# Fitting a nanobody to the helical face of an HPt domain

A binder for this site has to cover greasy side chains while accommodating the charged and polar groups beside them, which lose favorable contacts with water when buried. The target is a bacterial HPt domain-containing protein, and its helices present leucines and aromatic rings among aspartates, arginines, serines and an asparagine.

Target sequence: MTQSGYTVTVAKDLADLIPSFMSNRRKELETLRTALAASDFEELRRLGHRMKGAGSSYGFDLVSTIGKTIEDAAKASDAATIGSNLDTYEDYLAKVEIVYE

Starting nanobody (VHH) sequence: QWQLVESGGGLVQAGGSLRLSCTASGFISSLKGVGWYRQTAGNEREWVAFISNKGGTLYADSVKGRFTISRDNAKNTVYLQMNSLKPEDTAVYYCAAALGNVSPDNDEEYDYWGQGTPVTVSS

Modelled complex:
């Protein structure tokens, strides 16, 4: 029911950075899917750690949450949890609406 | 060609403060923005903070509320005020400048880098 993180408010003086931020997120998703297909859990842990650190600074809190989950699942070699979180991430990136204030 | 010089690093006890400076050889108002990164041995660089040419600021979650990035265009200098320092903040701190389009968290999108200033936070 509640869709936390699908609307993100970004300061107007940061608006011109958002296209690059979003482009990097889509490339990151591709890299994560490749790493999962290769069962490269160290790479998955590293990428999850980076996501965890970056996402909430712009108010994309779900990115940070997914990053933490992927990092923890990679430490446990839990491919299924990583896979479901990548599906969530893809859906989020496709649906997120950005409001500038 | 731009040159960036960091200063202000050193040894400080946990709970203490340091102010880092990044002085540029050209006008910082001409840049898209300036970021701070940090790196510990054996690890990749970690993004810390960013200030855009329009004055917008961003912070990594690990430093929000403790670090403040600011700039003085007349001095071509960007500052990182680091308060409430923790042992986990120990790293070499780098400033980096982007001429054009940049995502602050992607170190490959920055065009110029300083040589780094070491910060050690003892417990």
């Amino acid at each position: 029911m509640t869709q936390s993180g699908y609307t993100v408010t970004v300061a107007k003086d940061l608006a011109d950075l958002i296209p690059s931020f979003m482009s990097n997120r889509r490339k990151e998703l591709e890299t994560l899917r490749t790493a999962l297909a290769a069962s490269d859990f160290e790479e998955l842990r590293r990428l999850g750690h980076r996501m965890k650190g970056a996402g909430s600074s712009y108010g994309f809190d779900l990115v940070s949450t997914i990053g933490k989950t992927i990092e923890d699942a990679a430490k446990a070699s839990d491919a299924a949890t990583i896979g479901s979180n990548l599906d969530t991430y893809e859906d989020y990136l496709a649906k997120v609406e950005i409001v500038y204030e | 060609q731009w040159q960036l010089v960091e200063s202000g690093g050193g040894l400080v006890q946990a709970g203490g403060s340091l102010r880092l400076s990044c002085t540029a050889s050209g006008f910082i108002s001409s840049l898209k923005g300036v970021g701070w990164y940090r790196q510990t041995a054996g690890n990749e660089r970690e993004w810390v903070a960013f200030i855009s040419n329009k004055g917008g600021t961003l912070y990594a979650d690990s430093v929000k509320g403790r670090f403040t990035i600011s700039r003085d265009n007349a001095k071509n200098t960007v500052y990182l005020q680091m308060n409430s320092l923790k042992p986990e903040d120990t790293a070499v701190y780098y400033c980096a400048a982007a001429l054009g389009n940049v995502s602050p968290d992607n170190d490959e999108e920055y065009d110029y880098w300083g040589q780094g200033t070491p910060v050690t936070v003892s417990s």

All structures here are modeled, and the effects on binding are computed estimates that no experiment has tested. Residues are numbered sequentially along each chain, without an antibody numbering scheme, and CDR1, CDR2 and CDR3 are the binder's variable loops. Each design is made from, and compared with, the best one so far, called the reference. The starting nanobody is the first reference.

## CDR3 and its neighbors around target N24

The first design combines S to N at position 103 with D to Y at position 105, both in CDR3, and is predicted to bind worse. Binder S103 rests against target S20, whereas the asparagine only grazes target N24 and R25. Binder D105 forms a salt bridge with target R25, a backbone hydrogen bond to R50 and a packing contact with A54. The tyrosine instead lies against target R50 and G53. Binder E44 also loses its salt bridge to target R46, and binder N106 its hydrogen bond to target N24. Removing a negative charge near arginines is a plausible cost, although the two replacements cannot be judged separately.

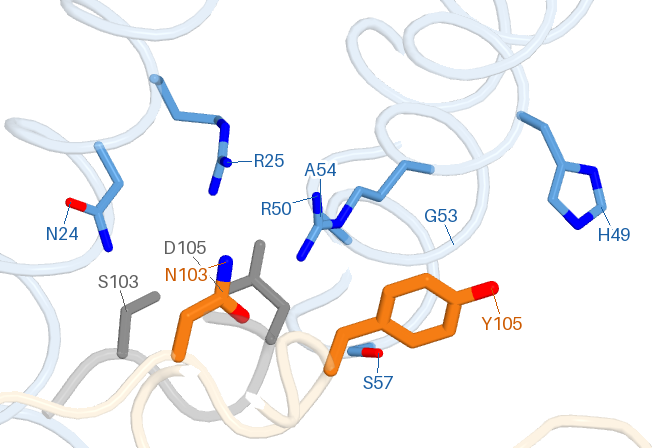
S to N at position 103 and D to Y at position 105, with old side chains in gray, new ones in orange and target residues, including N24, R25 and R50, in blue. The close-ups each come from a single predicted structure, whose polar contacts are dashed; the description keeps to bonds found in a majority of the models.

With S to F at position 103 alone, predicted binding is far weaker. The ring packs against target N24, where the serine meets target S20. Binder N106 loses its hydrogen bond to N24, and binder E44 loses its hold on target R46. A broad, rigid ring may be hard to fit here without disturbing its surroundings.

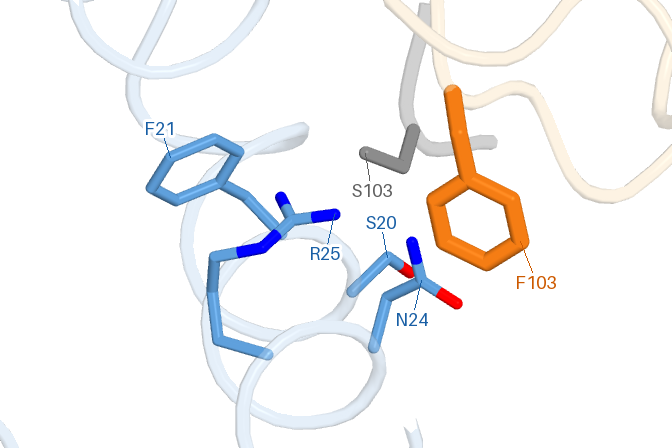
S to F at position 103, beside target S20, F21, N24 and R25.

The next design makes three replacements: S to T at position 52, G to A at position 56 and P to A at position 104. Predicted binding is about the same, so the reference stays. In CDR2, binder T52 lacks the serine's hydrogen bond to the backbone of target D13, while binder A56 makes fuller contact with target D13 and L14 than glycine does. In CDR3, A104 gives up most of the proline's contact with target Y58. Binder S103 gains contacts with target F21, N24 and Y58, but binder D61 loses its hydrogen bond to target S56. The gains and losses may simply cancel.

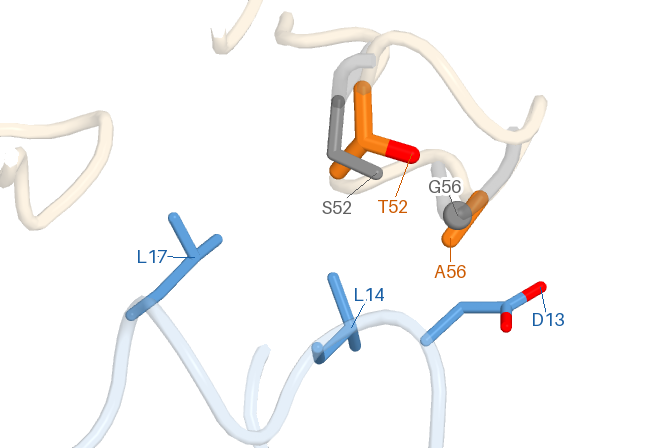
G to A at position 56 and S to T at position 52, with target D13, L14 and L17.

Pairing S to Q at position 103 with E to H at position 109 gives a poorer predicted binder. The glutamine hydrogen-bonds to target N24, but the histidine fails to keep the glutamate's bond to that same residue. Farther away, the salt bridges from binder E44 to target R46 and from binder K54 to target D16 disappear. A new hydrogen bond is not necessarily a net gain when existing ones are displaced.

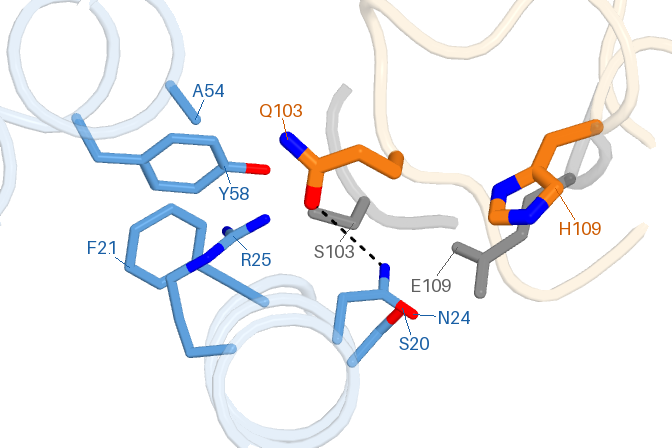
S to Q at position 103 and E to H at position 109, near target S20, F21, N24 and R25.

## CDR2 and the patch around target L14

Changing L to E at position 58 is predicted to impair binding severely. In the reference, this CDR2 leucine nestles against target L14, S57 and Y58. The variant cannot be placed reliably on the target, so its contacts are unknown. A likely explanation is that a carboxylate would have to shed water on a largely nonpolar patch, with no positive partner to repay the cost.

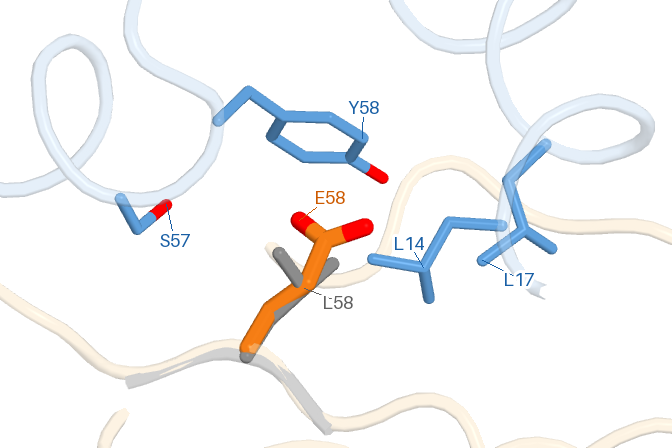
L to E at position 58, laid onto the reference pose, with target L14, L17, S57 and Y58.

A design with G to Y at position 56 is predicted to bind more weakly. Glycine only brushes target D13 and L14, while tyrosine packs against both and reaches target A11. The added contact does not explain the result. Perhaps the loop accommodates so large a side chain only with strain.

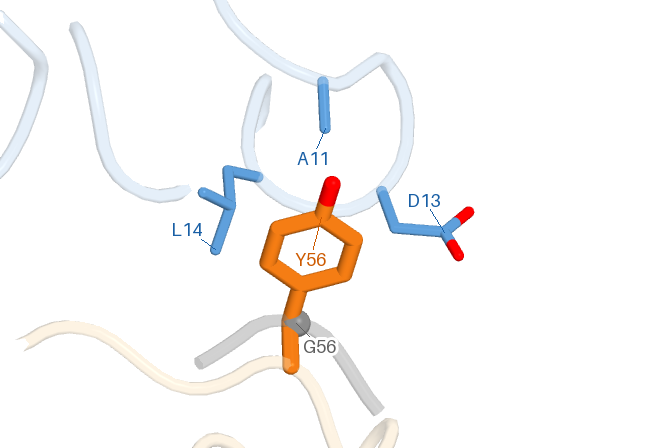
G to Y at position 56, alongside target A11, D13 and L14.

Replacing T with R at position 57 and P with L at position 104 also weakens predicted binding. Binder residue 57 makes only glancing contact with target L14 in either form, and the leucine packs against target Y58 as the proline does. The differences lie nearby: binder S103 gains a hydrogen bond to target N24 as binder N106 loses one, and binder D105 comes close to target E28. Repulsion between those acids may contribute, but neither replacement can be singled out.

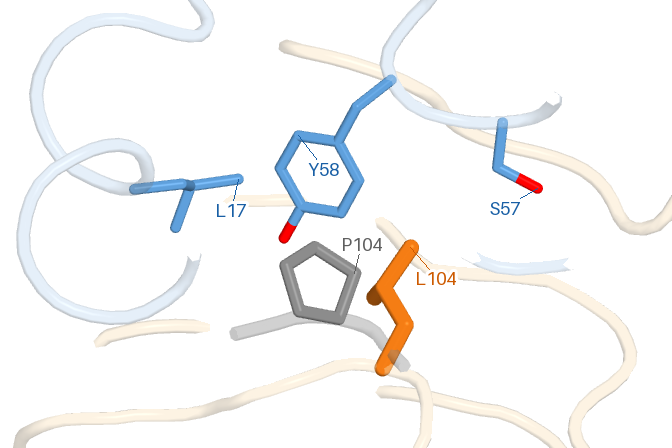
P to L at position 104, with target L17, S57 and Y58.

## The helix from target D16 to N24

Together, V to M at position 102 and D to N at position 107 leave predicted binding essentially unchanged, and neither is kept. Binder V102 skims target L17 and S20, while M102 makes a backbone hydrogen bond to S20. Binder residue 107 loses its faint contact with target R50. Binder S103 no longer packs against target S20, and binder D61 no longer bonds to target S56, which may offset the new bond.

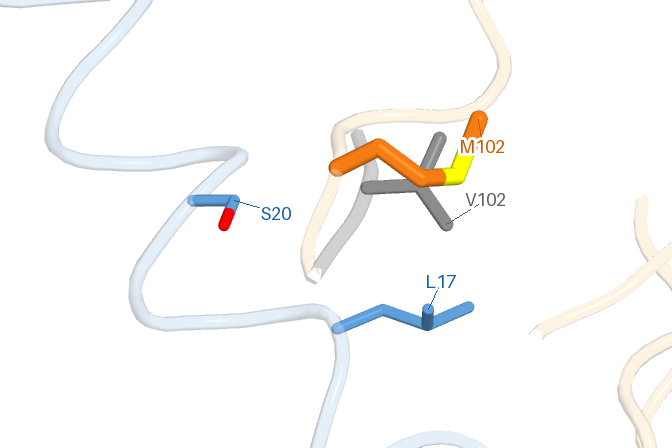
V to M at position 102, next to target L17 and S20.

On its own, S to L at position 103 yields a poorer predicted binder. Leucine extends the serine's contact with target S20 to F21 and N24, while binder N106 and E109 both lose their hydrogen bonds to N24. As with phenylalanine, shape may be the difficulty, since a branched side chain has few ways to settle into a confined space.

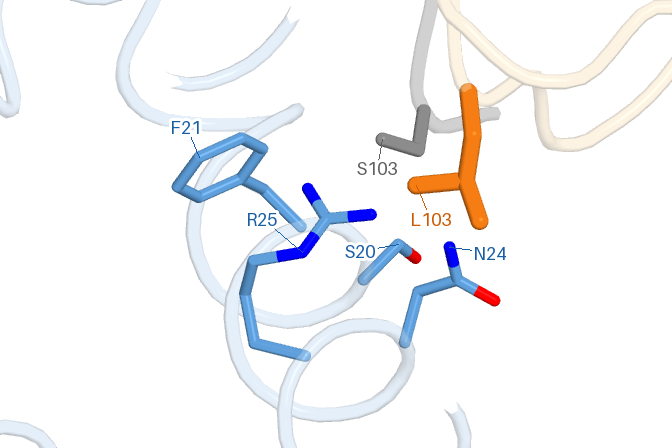
S to L at position 103, among target S20, F21, N24 and R25.

The combination of G to F at position 56, N to F at position 101 and S to D at position 103 is predicted to bind far worse. In the reference, binder G56 lies lightly by target D13 and L14, and binder N101 and S103 both meet target S20, the former only just. No dependable bound arrangement emerges for the variant, so contacts cannot explain it. The earlier tyrosine at position 56 makes the ring there one suspect.

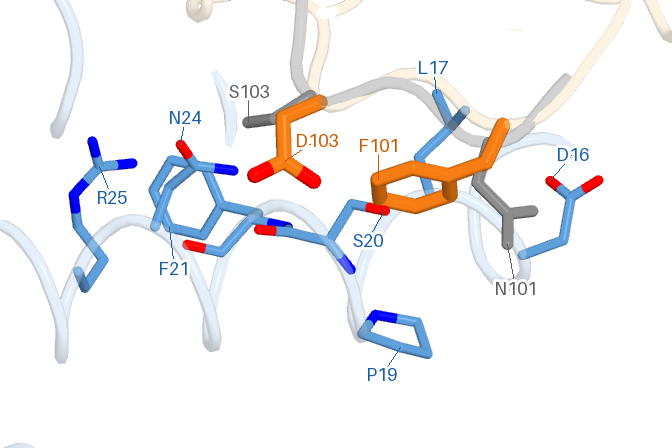
S to D at position 103 and N to F at position 101, laid onto the reference pose, near target D16, L17, S20 and N24.

In CDR1, K to F at position 32 is predicted to impair binding. The lysine forms a salt bridge with target D16. Phenylalanine instead packs against target D16 and L17, and binder D61 gains a backbone hydrogen bond with target G53. The likely lesson is that covering this aspartate with a nonpolar ring is a poor substitute for giving it a polar partner.

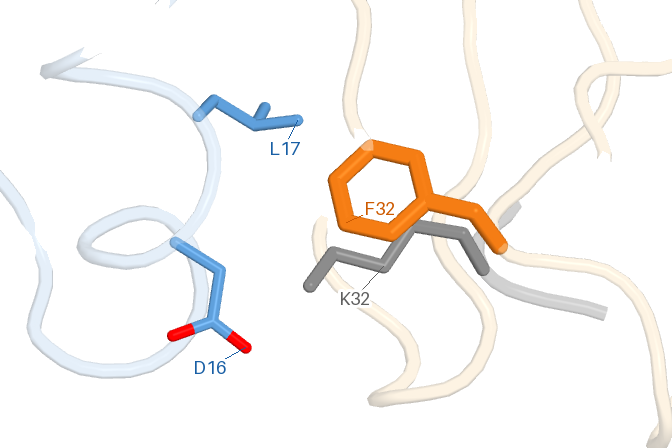
K to F at position 32, facing target D16 and L17.

## The surface around target L17 and Y58

With P to V at position 104, the nanobody is predicted to bind more tightly, and this design becomes the reference. Valine keeps the proline's packing against target Y58 and adds a backbone hydrogen bond to it. Proline has no backbone NH and restricts the chain's shape, so replacing it may permit this bond. Alanine and leucine bring no gain in the earlier designs, which suggests that valine's size also matters, although both are accompanied by other replacements.

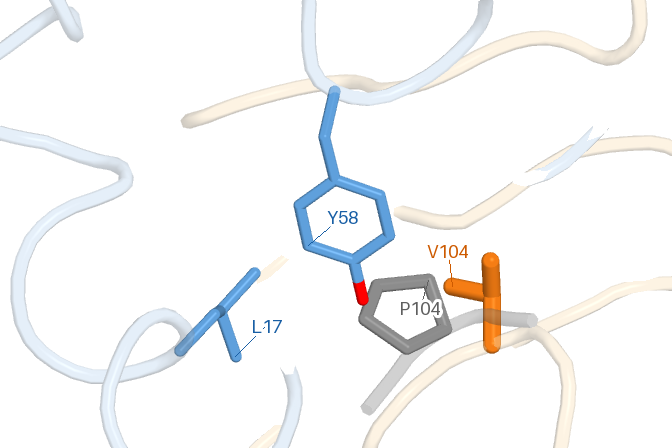
P to V at position 104, beside target L17 and Y58.

Next come N to Y at position 101, V to P at position 102 and D to E at position 107. Predicted binding is stronger, and all three are carried forward. Where the asparagine scarcely reaches target S20, binder Y101 packs against target D16 and L17, hydrogen-bonds to D16 and makes a backbone hydrogen bond to S20. Binder residue 102 remains marginal, and residue 107 has no lasting target contact before or after. Binder K32 loses its contacts with target D16 and L17, so the tyrosine appears to inherit that role, offering both a ring and a polar group. It is the likeliest contributor, though it is not tested alone.

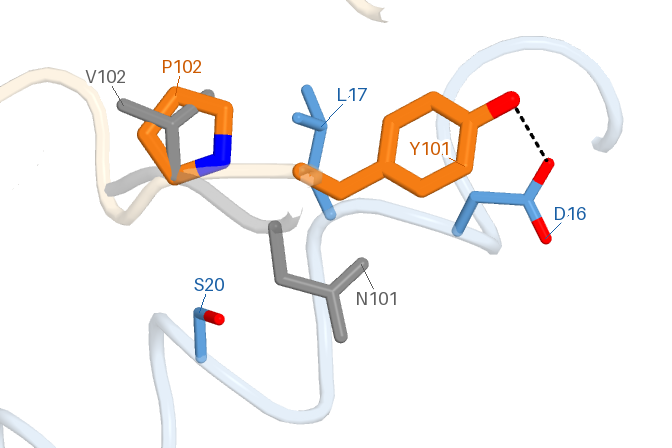
N to Y at position 101 and V to P at position 102, with target D16, L17 and S20.

Adding G to A at position 56 and N to D at position 106 makes no appreciable difference to predicted binding, and the reference is retained. The alanine's methyl group settles against target D13. The aspartate preserves the asparagine's hydrogen bond to target N24 and packs against it too. These modest additions seem to matter little.

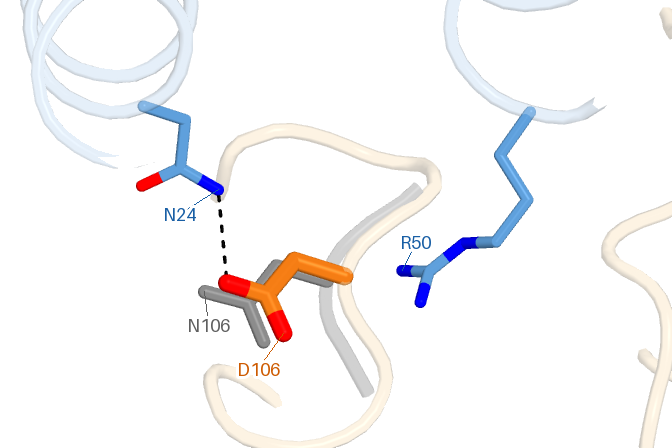
N to D at position 106, near target N24 and R50.

The design with S to T at position 52 and S to M at position 103 is a better predicted binder and becomes the reference. Binder S52 has only slight contact with target D13 in the preceding reference, whereas threonine bonds to the D13 backbone and packs against target L17. At position 103, the serine's contacts with target S20 and N24 give way to methionine lying across target F21, N24 and Y58. Binder L58 also gains target L17, and binder D105 forms a salt bridge with target R50.

Binder N106 and E109 lose their hydrogen bonds to target N24, just as they do with leucine at position 103, so those bonds appear dispensable. Methionine's flexible, unbranched chain may reach the aromatic residues in a way that leucine and phenylalanine cannot. However, the surrounding loop now differs, and the threonine may share the credit.

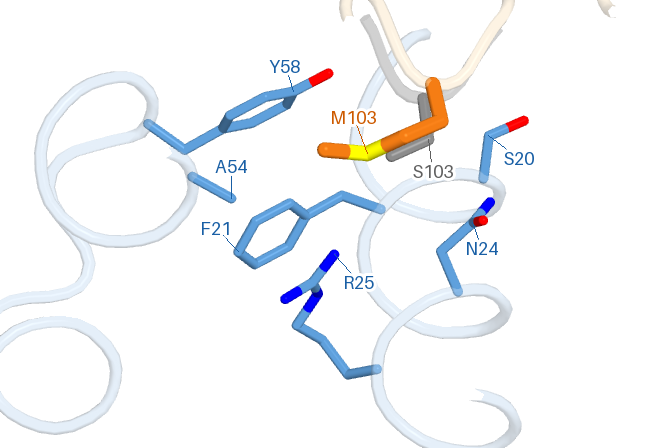
S to M at position 103, among target S20, F21, N24 and Y58.

Predicted binding is much weaker with P to V at position 102, M to S at position 103 and V to A at position 104. Binder residue 102 stays peripheral. Serine makes a backbone hydrogen bond to target S20 but lacks the methionine's packing, and alanine keeps the backbone bond to target Y58 while losing the valine's packing against target L17 and Y58. Binder L58 and Y101 also stop packing against target L17, as does binder K54 against target D13. Binder E109 regains its bond to target N24, which apparently cannot make up for so much lost nonpolar contact.

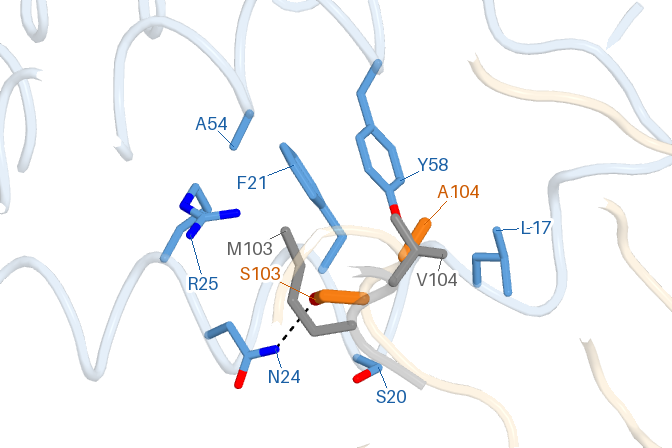
M to S at position 103 and V to A at position 104, with target L17, S20, F21, N24 and Y58.

A design carrying G to S at position 56, L to I at position 58 and Y to V at position 101 is predicted to bind far more weakly. In the reference, binder G56 hardly engages the target, but binder L58 covers target L14, L17 and Y58, and binder Y101 engages target D16, L17 and S20. The variant's placement is too uncertain for new contacts to be read. Losing the tyrosine's ring and hydroxyl, or moving the leucine's branch point, could each be costly.

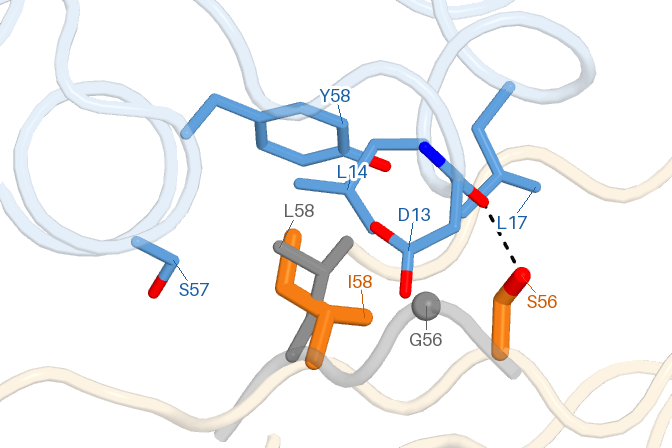
L to I at position 58 and G to S at position 56, near target D13, L14, L17, S57 and Y58.

## The interface as a whole

The best design overall carries S to T at position 52, N to Y at 101, V to P at 102, S to M at 103, P to V at 104 and D to E at 107. It is predicted to bind far better than the starting nanobody, and its interface is modeled with confidence.

Final sequence: QWQLVESGGGLVQAGGSLRLSCTASGFISSLKGVGWYRQTAGNEREWVAFITNKGGTLYADSVKGRFTISRDNAKNTVYLQMNSLKPEDTAVYYCAAALGYPMVDNEEEYDYWGQGTPVTVSS

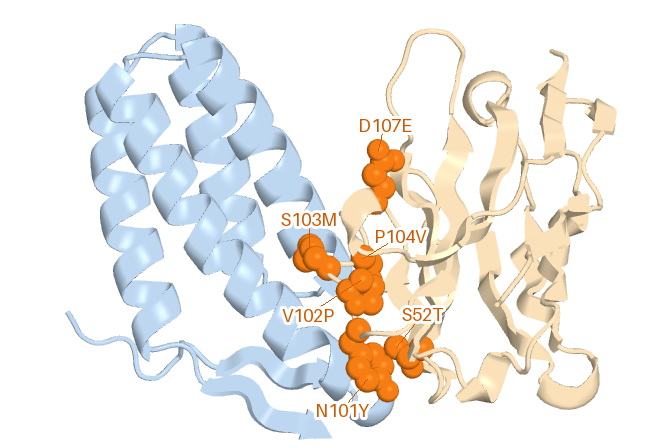
The final complex, with the target in pale blue, the binder in pale orange and side chains that differ from the start as orange spheres.

The predictions favor a closely fitted nonpolar center over target L14, L17, F21 and Y58. The binder supplies it with F50, T52, a leucine at position 58, a flexible methionine at 103 and a compact valine at 104. At position 101 they favor a side chain like tyrosine, which can cover target L17 while hydrogen-bonding to target D16. Of the retained replacements, only the valine is shown to improve predicted binding by itself.

Around that center, the favored design matches polar groups. Binder K54 pairs with target D16, binder D105 with target R50, and binder T52 with the backbone of target D13. Binder W47 and Y59 meet target S57, while binder D61 and K64 hydrogen-bond to target S56.

The predictions argue against a negative charge at binder position 58, a large ring at 56, phenylalanine or leucine at 103, and phenylalanine in place of the lysine at 32. Shrinking positions 103 and 104 together also looks unfavorable. Added contact alone is not enough on this surface: the models favor side chains whose shapes fit the nonpolar center and that leave the neighboring charges with polar partners.